# Nanobody variants against a Pedobacter DUF1573 domain-containing protein

Target, a DUF1573 domain-containing protein from Pedobacter (possibly a single domain of it): MKNKFIYFALLSLIYYSCKPIRKPILNVNHLVYDFKSIGKQDSVAGEFLIRNSGNDDLIIENIAPSCSCTIIGFEKKAIPPGKSALVKFVYKPVPAYDTGKVLKEIVLQANTEERLYVLKIIGSVY

Starting nanobody (VHH), numbered sequentially rather than by an antibody scheme: EVQLVESGGGLVQAGESLRLSCAASGSTSSISVTGWYRQPPGKQREGVAAIFSNGATIYAESVKGRFAISKANAKNTVYLQMNSLRPEDTAVYYCKVWGEEEDYWGQGTQVTVSS

This is the structural model for those sequences.
């Protein structure tokens, strides 16, 4: 009788001390966007899906492309746990530089343990 | 595989400068972005600066204007020039490389800024 009561009290104390760590977790549906092939006068529009799989708000604190040839569209507000947001982009080749295979990067800075994330836009320009 | 070796850390007084180096070896042709992180005492690791494959750069707001990231492709080495150092810049500084398939971390180098 008394021993069972002590076990319940001990379990309650253990339960109270085991609180989950509050942190955002950033997941991306794909790290690489491959536009395959476009002409020098074309442009490509695409997107990356950012999901917060953590248990605290995800904040994208900074986002920058590797060159001005890539325009970023992103609504800068907190992403609640379990929710998603889009990083939209438009890439337009610079005819003097972008011929053949190209690689453009987008760097995200977030309030996660990883902090920096690299997204890649690849393809060929003819 | 990529191996990273940081160097250049040390003890300095506030207002002084340090230059950190991150030398990469192995399969370095697969590197797309290289960055510097730091972990202050008792705090989470935070991103400081990154350099893109084409040489473009991005900085955390707290270091913008004081720190400069650069690279020497012939040496497979990335540098972090840290000027006007403050006590709050005290941390272990880590180099990170984003490769095509895997990311790689250096061992870290201690920077201590005394007032």
């Amino acid at each position: 009788m008394k021993n069972k009561f002590i076990y319940f009290a001990l379990l309650s104390l253990i339960y109270y001390s085991c609180k989950p760590i509050r942190k955002p977790i950033l997941n991306v549906n794909h790290l690489v966007y491959d536009f395959k092939s476009i002409g020098k006068q074309d442009s490509v529009a695409g997107e990356f899906l950012i999901r917060n799989s953590g248990n605290d708000d995800l904040i994208i604190e900074n986002i920058a492309p590797s060159c001005s040839c890539t325009i970023i569209g992103f609504e800068k507000k907190a992403i609640p746990p379990g929710k998603s947001a889009l990083v939209k982009f438009v890439y337009k080749p610079v005819p003097a530089y972008d011929t053949g295979k190209v690689l453009k990067e987008i760097v995200l800075q977030a309030n996660t343990e990883e902090r920096l994330y690299v997204l890649k836009i690849i393809g060929s320009v003819y | 595989e990529v191996q990273l070796v940081e160097s250049g850390g040390g003890l300095v007084q506030a207002g002084e400068s340090l230059r950190l180096s991150c030398a990469a070896s192995g399969s370095t042709s697969s590197i797309s972005v290289t960055g510097w992180y730091r972990q202050p005492p008792g705090k989470q690791r935070e991103g400081v600066a990154a350099i893109f494959s084409n040489g473009a750069t991005i900085y955390a707001e707290s270091v913008k204007g004081r720190f400069a990231i650069s690279k020497a492709n012939a040496k497979n080495t990335v540098y972090l020039q840290m000027n006007s150092l403050r006590p709050e810049d005290t941390a272990v500084y880590y180099c990170k490389v984003w490769g095509e398939e895997e990311d790689y971390w250096g061992q870290g180098t201690q920077v201590t800024v005394s007032s």

All structures and binding outcomes here were predicted by computation, not measured.

## 1. Ser53→Pro

Consider Ser53→Pro in the binder's CDR2. Relative to the starting design, predicted affinity was essentially neither raised nor lowered. Serine had hydrogen-bonded to target Glu105, whereas proline, which has no hydroxyl, made no consistent contact. That bond seemed dispensable, and the starting design remained the incumbent.

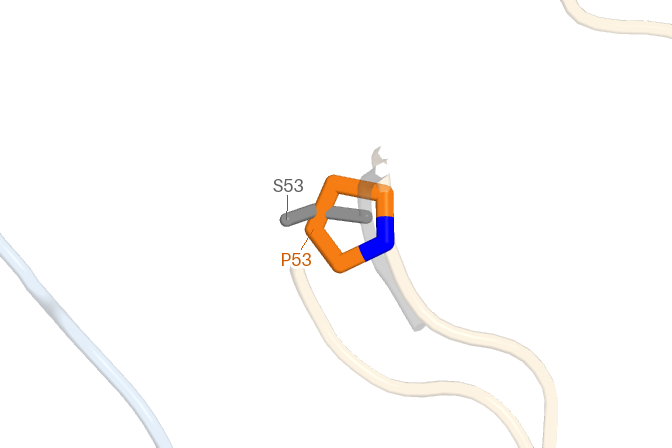
Ser53→Pro with the old binder overlaid on the new pose, the old side chain in gray and the new in orange; target residues, blue in the close-ups, are too distant to appear here. Dashes in these pictures mark polar contacts in a single prediction; a bond that most other predictions lack is treated as absent in the text.

## 2. Glu100→Asn

Introducing Glu100→Asn in CDR3 gave no real shift in predicted binding. Glutamate had only grazed target Lys120, and asparagine merely brushed Lys120 and Leu103. Neither polar side chain engaged the target firmly, which probably explains why removing the charge mattered little. The incumbent stayed.

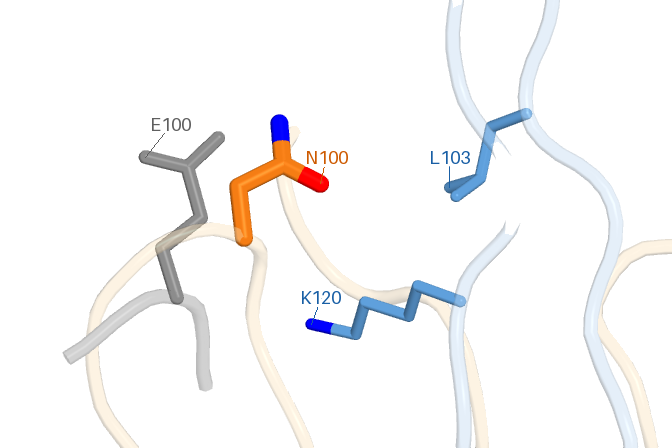
Glu100→Asn, shown with target Leu103 and Lys120.

## 3. Asn54→Thr

Taken on its own, Asn54→Thr in CDR2 appeared binding-neutral in the prediction. Both side chains hydrogen-bonded to the backbone of target Ser66, so a hydroxyl could apparently stand in for the amide. The replacement was not carried forward.

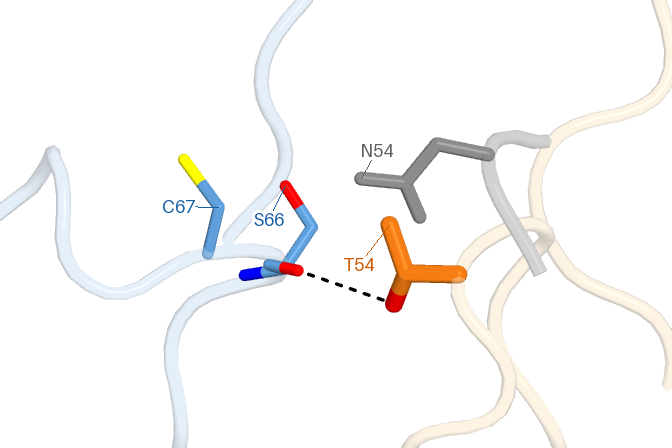
Asn54→Thr beside target Ser66 and Cys67.

## 4. Glu100→Tyr

With Glu100→Tyr in CDR3, predicted affinity rose greatly over the incumbent's. Where glutamate had skimmed target Lys120, tyrosine lay against target Lys101, Val102 and Ile122. An aromatic ring suits this patch of two hydrophobic side chains and a lysine's aliphatic stem, and covering it probably drove the gain.

The binder's Glu101 also formed a salt bridge with target Lys101. Binder Val33 lost its contact with target Val118, and binder Asn54 its bond to the target's Ser66 backbone. This variant became the incumbent.

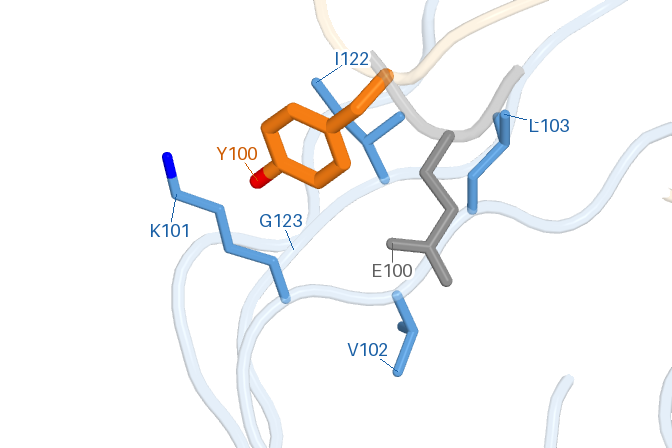
Glu100→Tyr with target Lys101, Val102, Leu103, Ile122 and Gly123, the old binder overlaid on the new pose.

## 5. Ser32→Met

Introducing Ser32→Met in CDR1 brought a decline in predicted binding. In the incumbent, serine hydrogen-bonded to target Glu105; methionine rested against target Ser66 instead. Binder Ile58 traded target Gln109 for Leu116, and the salt bridge from binder Glu101 to target Lys101 disappeared. A small hydrogen-bond donor probably suited the nearby carboxylate better than a long nonpolar chain did, and Ser32 was kept.

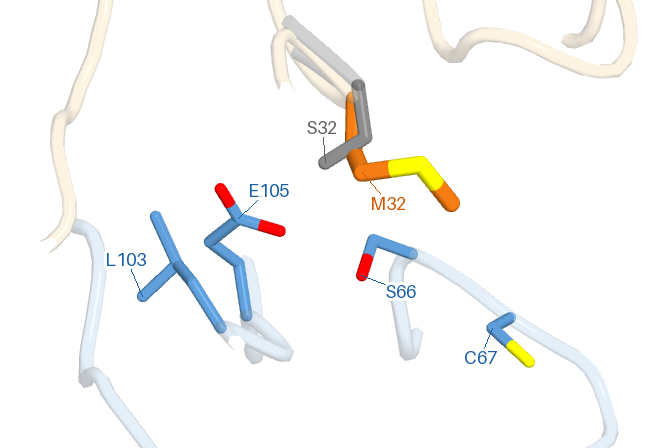
Ser32→Met among target Ser66, Cys67, Leu103 and Glu105.

## 6. Tyr100→Asp

Taken alone, Tyr100→Asp in CDR3 was predicted to disfavor binding strongly. Aspartate gave up the ring's contacts with target Lys101, Val102 and Ile122 and made only glancing contact with Lys120.

The pose also moved. Binder Gly47, Tyr59 and Trp98 lost interactions with target Glu114, Gln109 and Lys120, respectively, while binder Ser32, Val33 and Tyr37 found new ones. Like glutamate and asparagine, aspartate seemed too polar to settle on the patch that tyrosine covered. Tyr100 stayed.

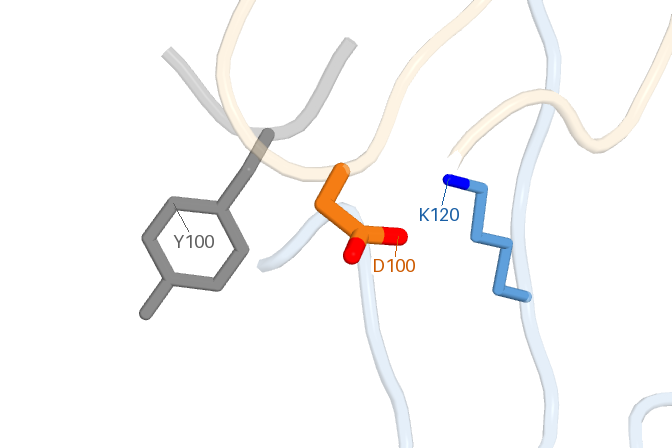
Tyr100→Asp near target Lys120, with the old binder overlaid on the new pose.

## 7. Ile58→Asn

Consider Ile58→Asn in CDR2. Relative to the incumbent, predicted affinity was lowered. Isoleucine had nestled against target Val107 and Gln109, but asparagine only brushed Asn62, Gln109 and Leu116. The polar amide was probably a poor substitute for a branched hydrocarbon next to valine. The incumbent was unchanged.

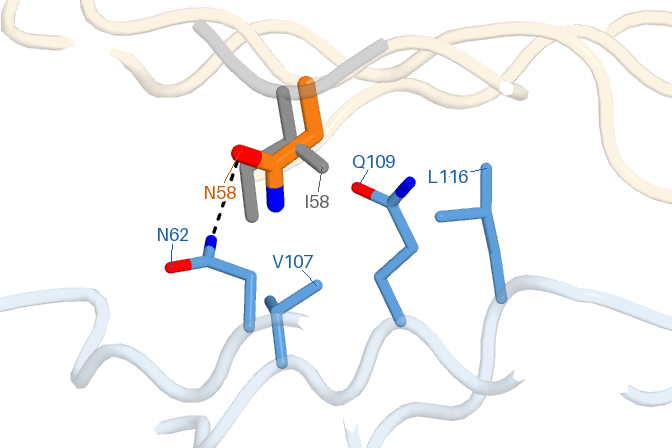
Ile58→Asn with target Asn62, Val107, Gln109 and Leu116.

## 8. Phe52→Gly

Introducing Phe52→Gly in CDR2 led to a decline in modelled binding. The phenyl ring had covered target Ala64, Pro65, Ser66 and Val107, whereas glycine scarcely reached Ser66. Binder Ser53 gained a hydrogen bond to the Ser66 backbone and binder Asn54 met target Cys67, but binder Glu101 lost its salt bridge. The new contacts apparently could not make up for uncovering a largely nonpolar surface, and Phe52 was retained.

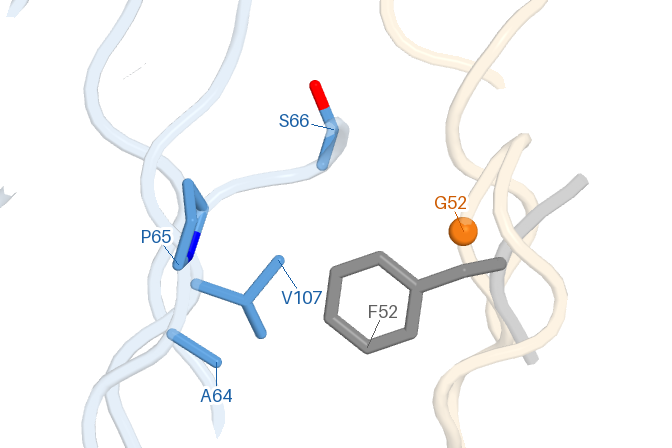
Phe52→Gly opposite target Ala64, Pro65, Ser66 and Val107.

## 9. Trp98→Tyr

On its own, Trp98→Tyr in CDR3 appeared to favor binding in the prediction. Both rings lay against target Val118 and Lys120, and the contact changes came elsewhere. Binder Gln44 gained a hydrogen bond to target Glu113, binder Glu46 met target Glu114, and binder Ile58 reached target Asn62. Binder Tyr37 lost its bond to the backbone of target Leu116.

The smaller ring with its polar tip may have let the binder seat differently, although the local contacts did not reveal a cause. This variant became the incumbent.

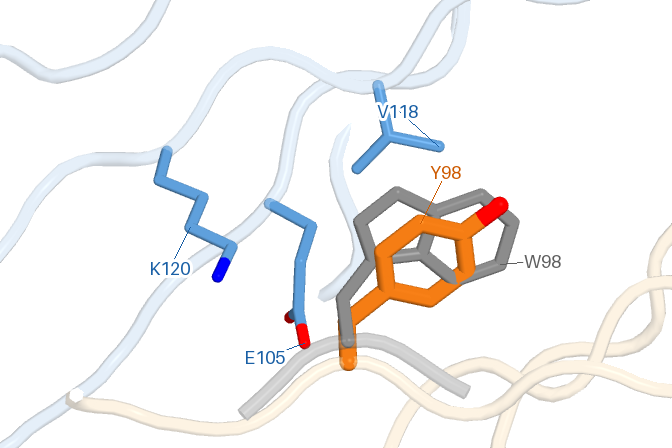
Trp98→Tyr with target Glu105, Val118 and Lys120.

## 10. Gly99→Thr

With Gly99→Thr in CDR3, predicted affinity fell far below the incumbent's. The backbone hydrogen bond to target Lys120 survived. Binder Ser32 and Tyr100 gained contact with target Leu103, and binder Asn54 bonded to target Ser66 again. However, binder Val33, Gln44 and Glu46 lost their interactions with target Val107, Glu113 and Glu114, respectively.

Threonine's branched side chain needs more room and restricts the backbone more than glycine does, which may have disturbed the wider fit. Gly99 was kept.

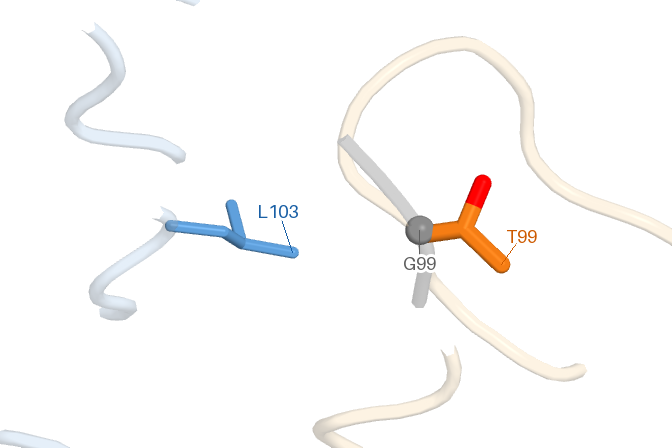
Gly99→Thr near target Leu103.

## 11. Ile58→Gln

Introducing Ile58→Gln in CDR2 produced a drop in predicted binding. Isoleucine now touched target Asn62, Val107 and Gln109, and glutamine held only the first two. Binder Ala60 also lost contact with target Arg115. As with asparagine, an amide seemed unable to reproduce isoleucine's fit, so the incumbent stood.

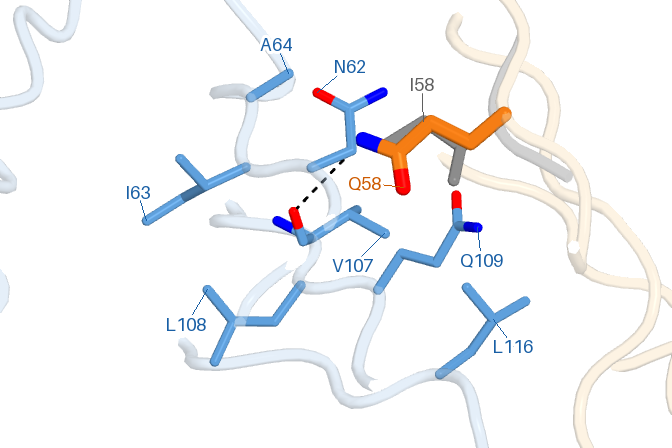
Ile58→Gln among target residues including Asn62, Val107, Gln109 and Leu116.

## 12. Asp103→Trp

Taken on its own, Asp103→Trp in CDR3 was predicted to disfavor binding heavily. Aspartate had formed a salt bridge with target Lys120. The variant could not be placed reliably on the target, so its contacts were unknown. Lost charge, added bulk or both may have been responsible. It was not adopted.

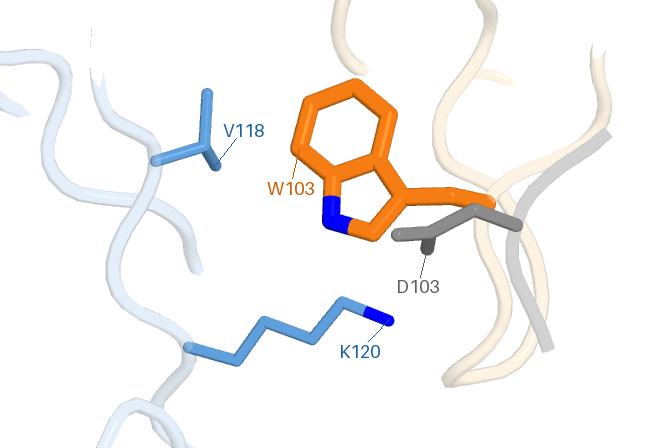
Asp103→Trp with target Val118 and Lys120, the variant overlaid on the earlier design's pose.

## 13. Asp103→Asn

Consider Asp103→Asn at the same CDR3 position. Relative to the incumbent, predicted affinity was sharply lowered. The salt bridge with target Lys120 became a neutral hydrogen bond. Binder Val33 lost target Val107 and binder Gln44 its bond to target Glu113, while binder Asn54 regained the target's Ser66 backbone.

Asparagine is nearly the same size as aspartate, so this result and the tryptophan one together pointed to the negative charge as the important feature. Asp103 stayed.

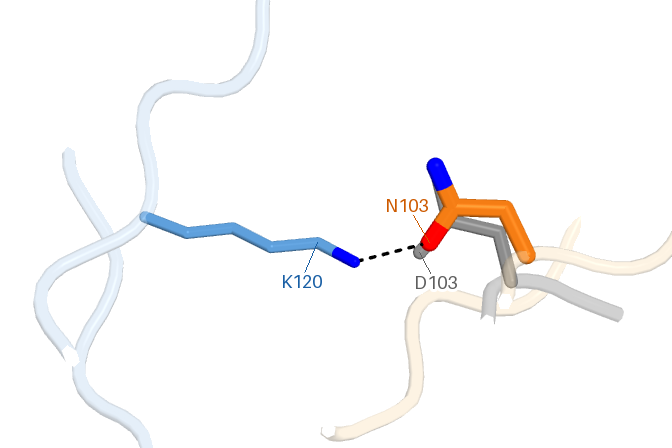
Asp103→Asn facing target Lys120.

## 14. Val33→Arg

Introducing Val33→Arg in CDR1 caused a steep decline in predicted binding. Valine had sat against target Glu105 and Val107. Arginine could in principle pair with that glutamate, but the modelling found no dependable pose for the variant. A long, charged side chain may not have fitted the space that valine occupied. The incumbent was retained.

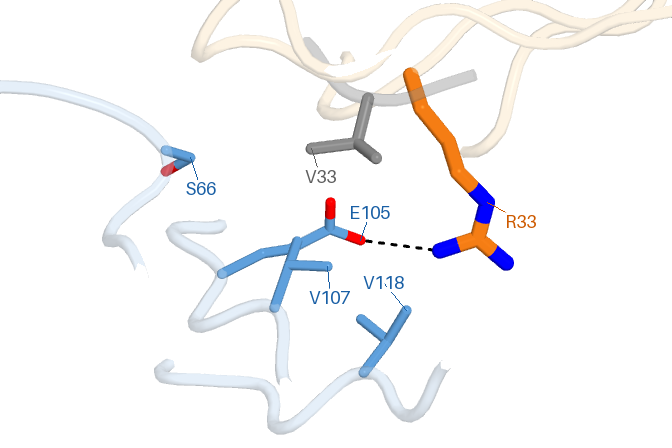
Val33→Arg with target Ser66, Glu105, Val107 and Val118.

## 15. Ile58→Leu

By itself, Ile58→Leu in CDR2 appeared strongly unfavorable for predicted binding. Leucine kept the contacts with target Asn62 and Val107 but not Gln109, a small change that did not explain so large a loss. Leucine is equally large and similarly hydrophobic, but branches farther from the backbone. Together with the two amides, it suggested that isoleucine's particular shape mattered, and Ile58 stayed.

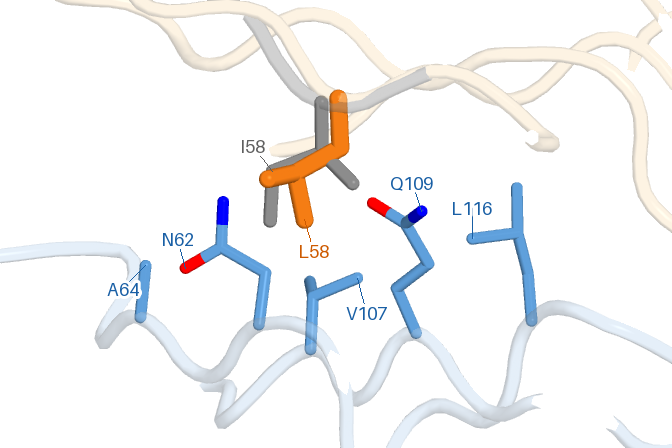
Ile58→Leu with target Asn62, Ala64, Val107, Gln109 and Leu116.

## 16. Tyr98→Phe

With Tyr98→Phe in CDR3, predicted affinity was far lower than the incumbent's. The ring still lay against target Val118 and Lys120. Two interactions that had arrived with tyrosine vanished: binder Gln44 with target Glu113, and binder Ile58 with target Asn62.

Only the hydroxyl had been removed, and tryptophan had also fared worse than tyrosine, so that group seemed important. No specific partner for it was identified, leaving the mechanism unclear. Tyr98 was kept.

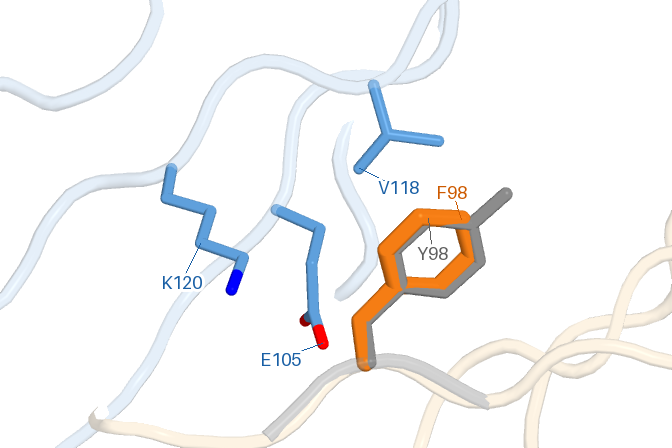
Tyr98→Phe beside target Glu105, Val118 and Lys120.

## 17. Phe52→Leu

Introducing Phe52→Leu in CDR2 gave no appreciable shift in predicted binding. Leucine kept the contacts with target Ala64, Ser66 and Val107, giving up Pro65. Binder Tyr37 met target Leu116 and binder Ser53 bonded to the target's Ser66 backbone, while binder Glu46 lost target Glu114. Set beside the glycine result, this suggested that the site needed hydrophobic bulk but not necessarily a ring. The incumbent stood.

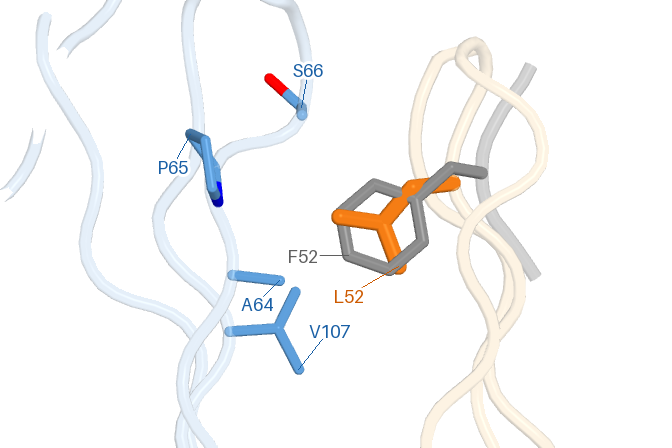
Phe52→Leu opposite target Ala64, Pro65, Ser66 and Val107.

## The final design and what the predictions favored

The best design was variant 9, carrying Glu100→Tyr and Trp98→Tyr. It was predicted to bind far better than the starting design, and its interface was modelled with confidence.

Final sequence: EVQLVESGGGLVQAGESLRLSCAASGSTSSISVTGWYRQPPGKQREGVAAIFSNGATIYAESVKGRFAISKANAKNTVYLQMNSLRPEDTAVYYCKVYGYEEDYWGQGTQVTVSS

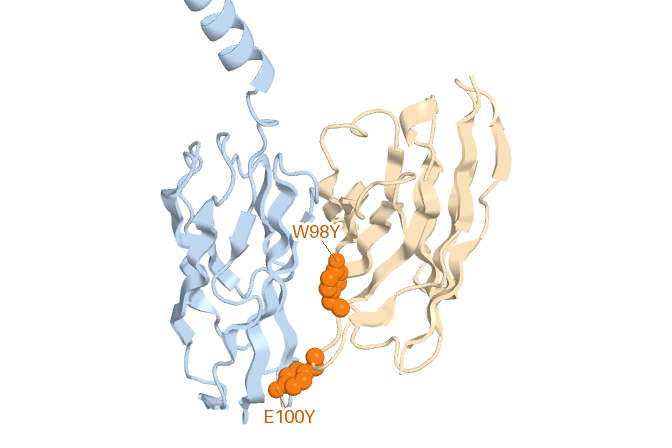
The final complex, with the target in pale blue, the binder in pale orange and the side chains that differ from the start as orange spheres.

The predictions favored a CDR3 built around target Lys120 and its neighbors. That meant Tyr98 against target Val118 and Lys120, Gly99 bonding to Lys120 through its backbone, and negatively charged Asp103 pairing with the same lysine. Tyr100 covered target Lys101, Val102 and Ile122, while binder Glu101, which was never varied, paired with Lys101.

In CDR1 and CDR2, they favored a small donor at binder position 32 for target Glu105, compact valine at 33, phenylalanine or leucine at 52, and specifically isoleucine at 58, the last three all touching target Val107. Positions 53 and 54 each tolerated the one replacement tried. Framework Gln44, Glu46, Gly47 and Ala60 met the target's Glu113–Arg115 loop, and binder Glu61 sat near the like-charged target Glu61, but none of these was tested.

The predictions argued against acidic or small polar residues at binder position 100, removing the charge at 103 or the hydroxyl at 98, and stripping the side chain from 52. They also disfavored larger residues at 32, 33 and 99, and amides or even leucine at 58.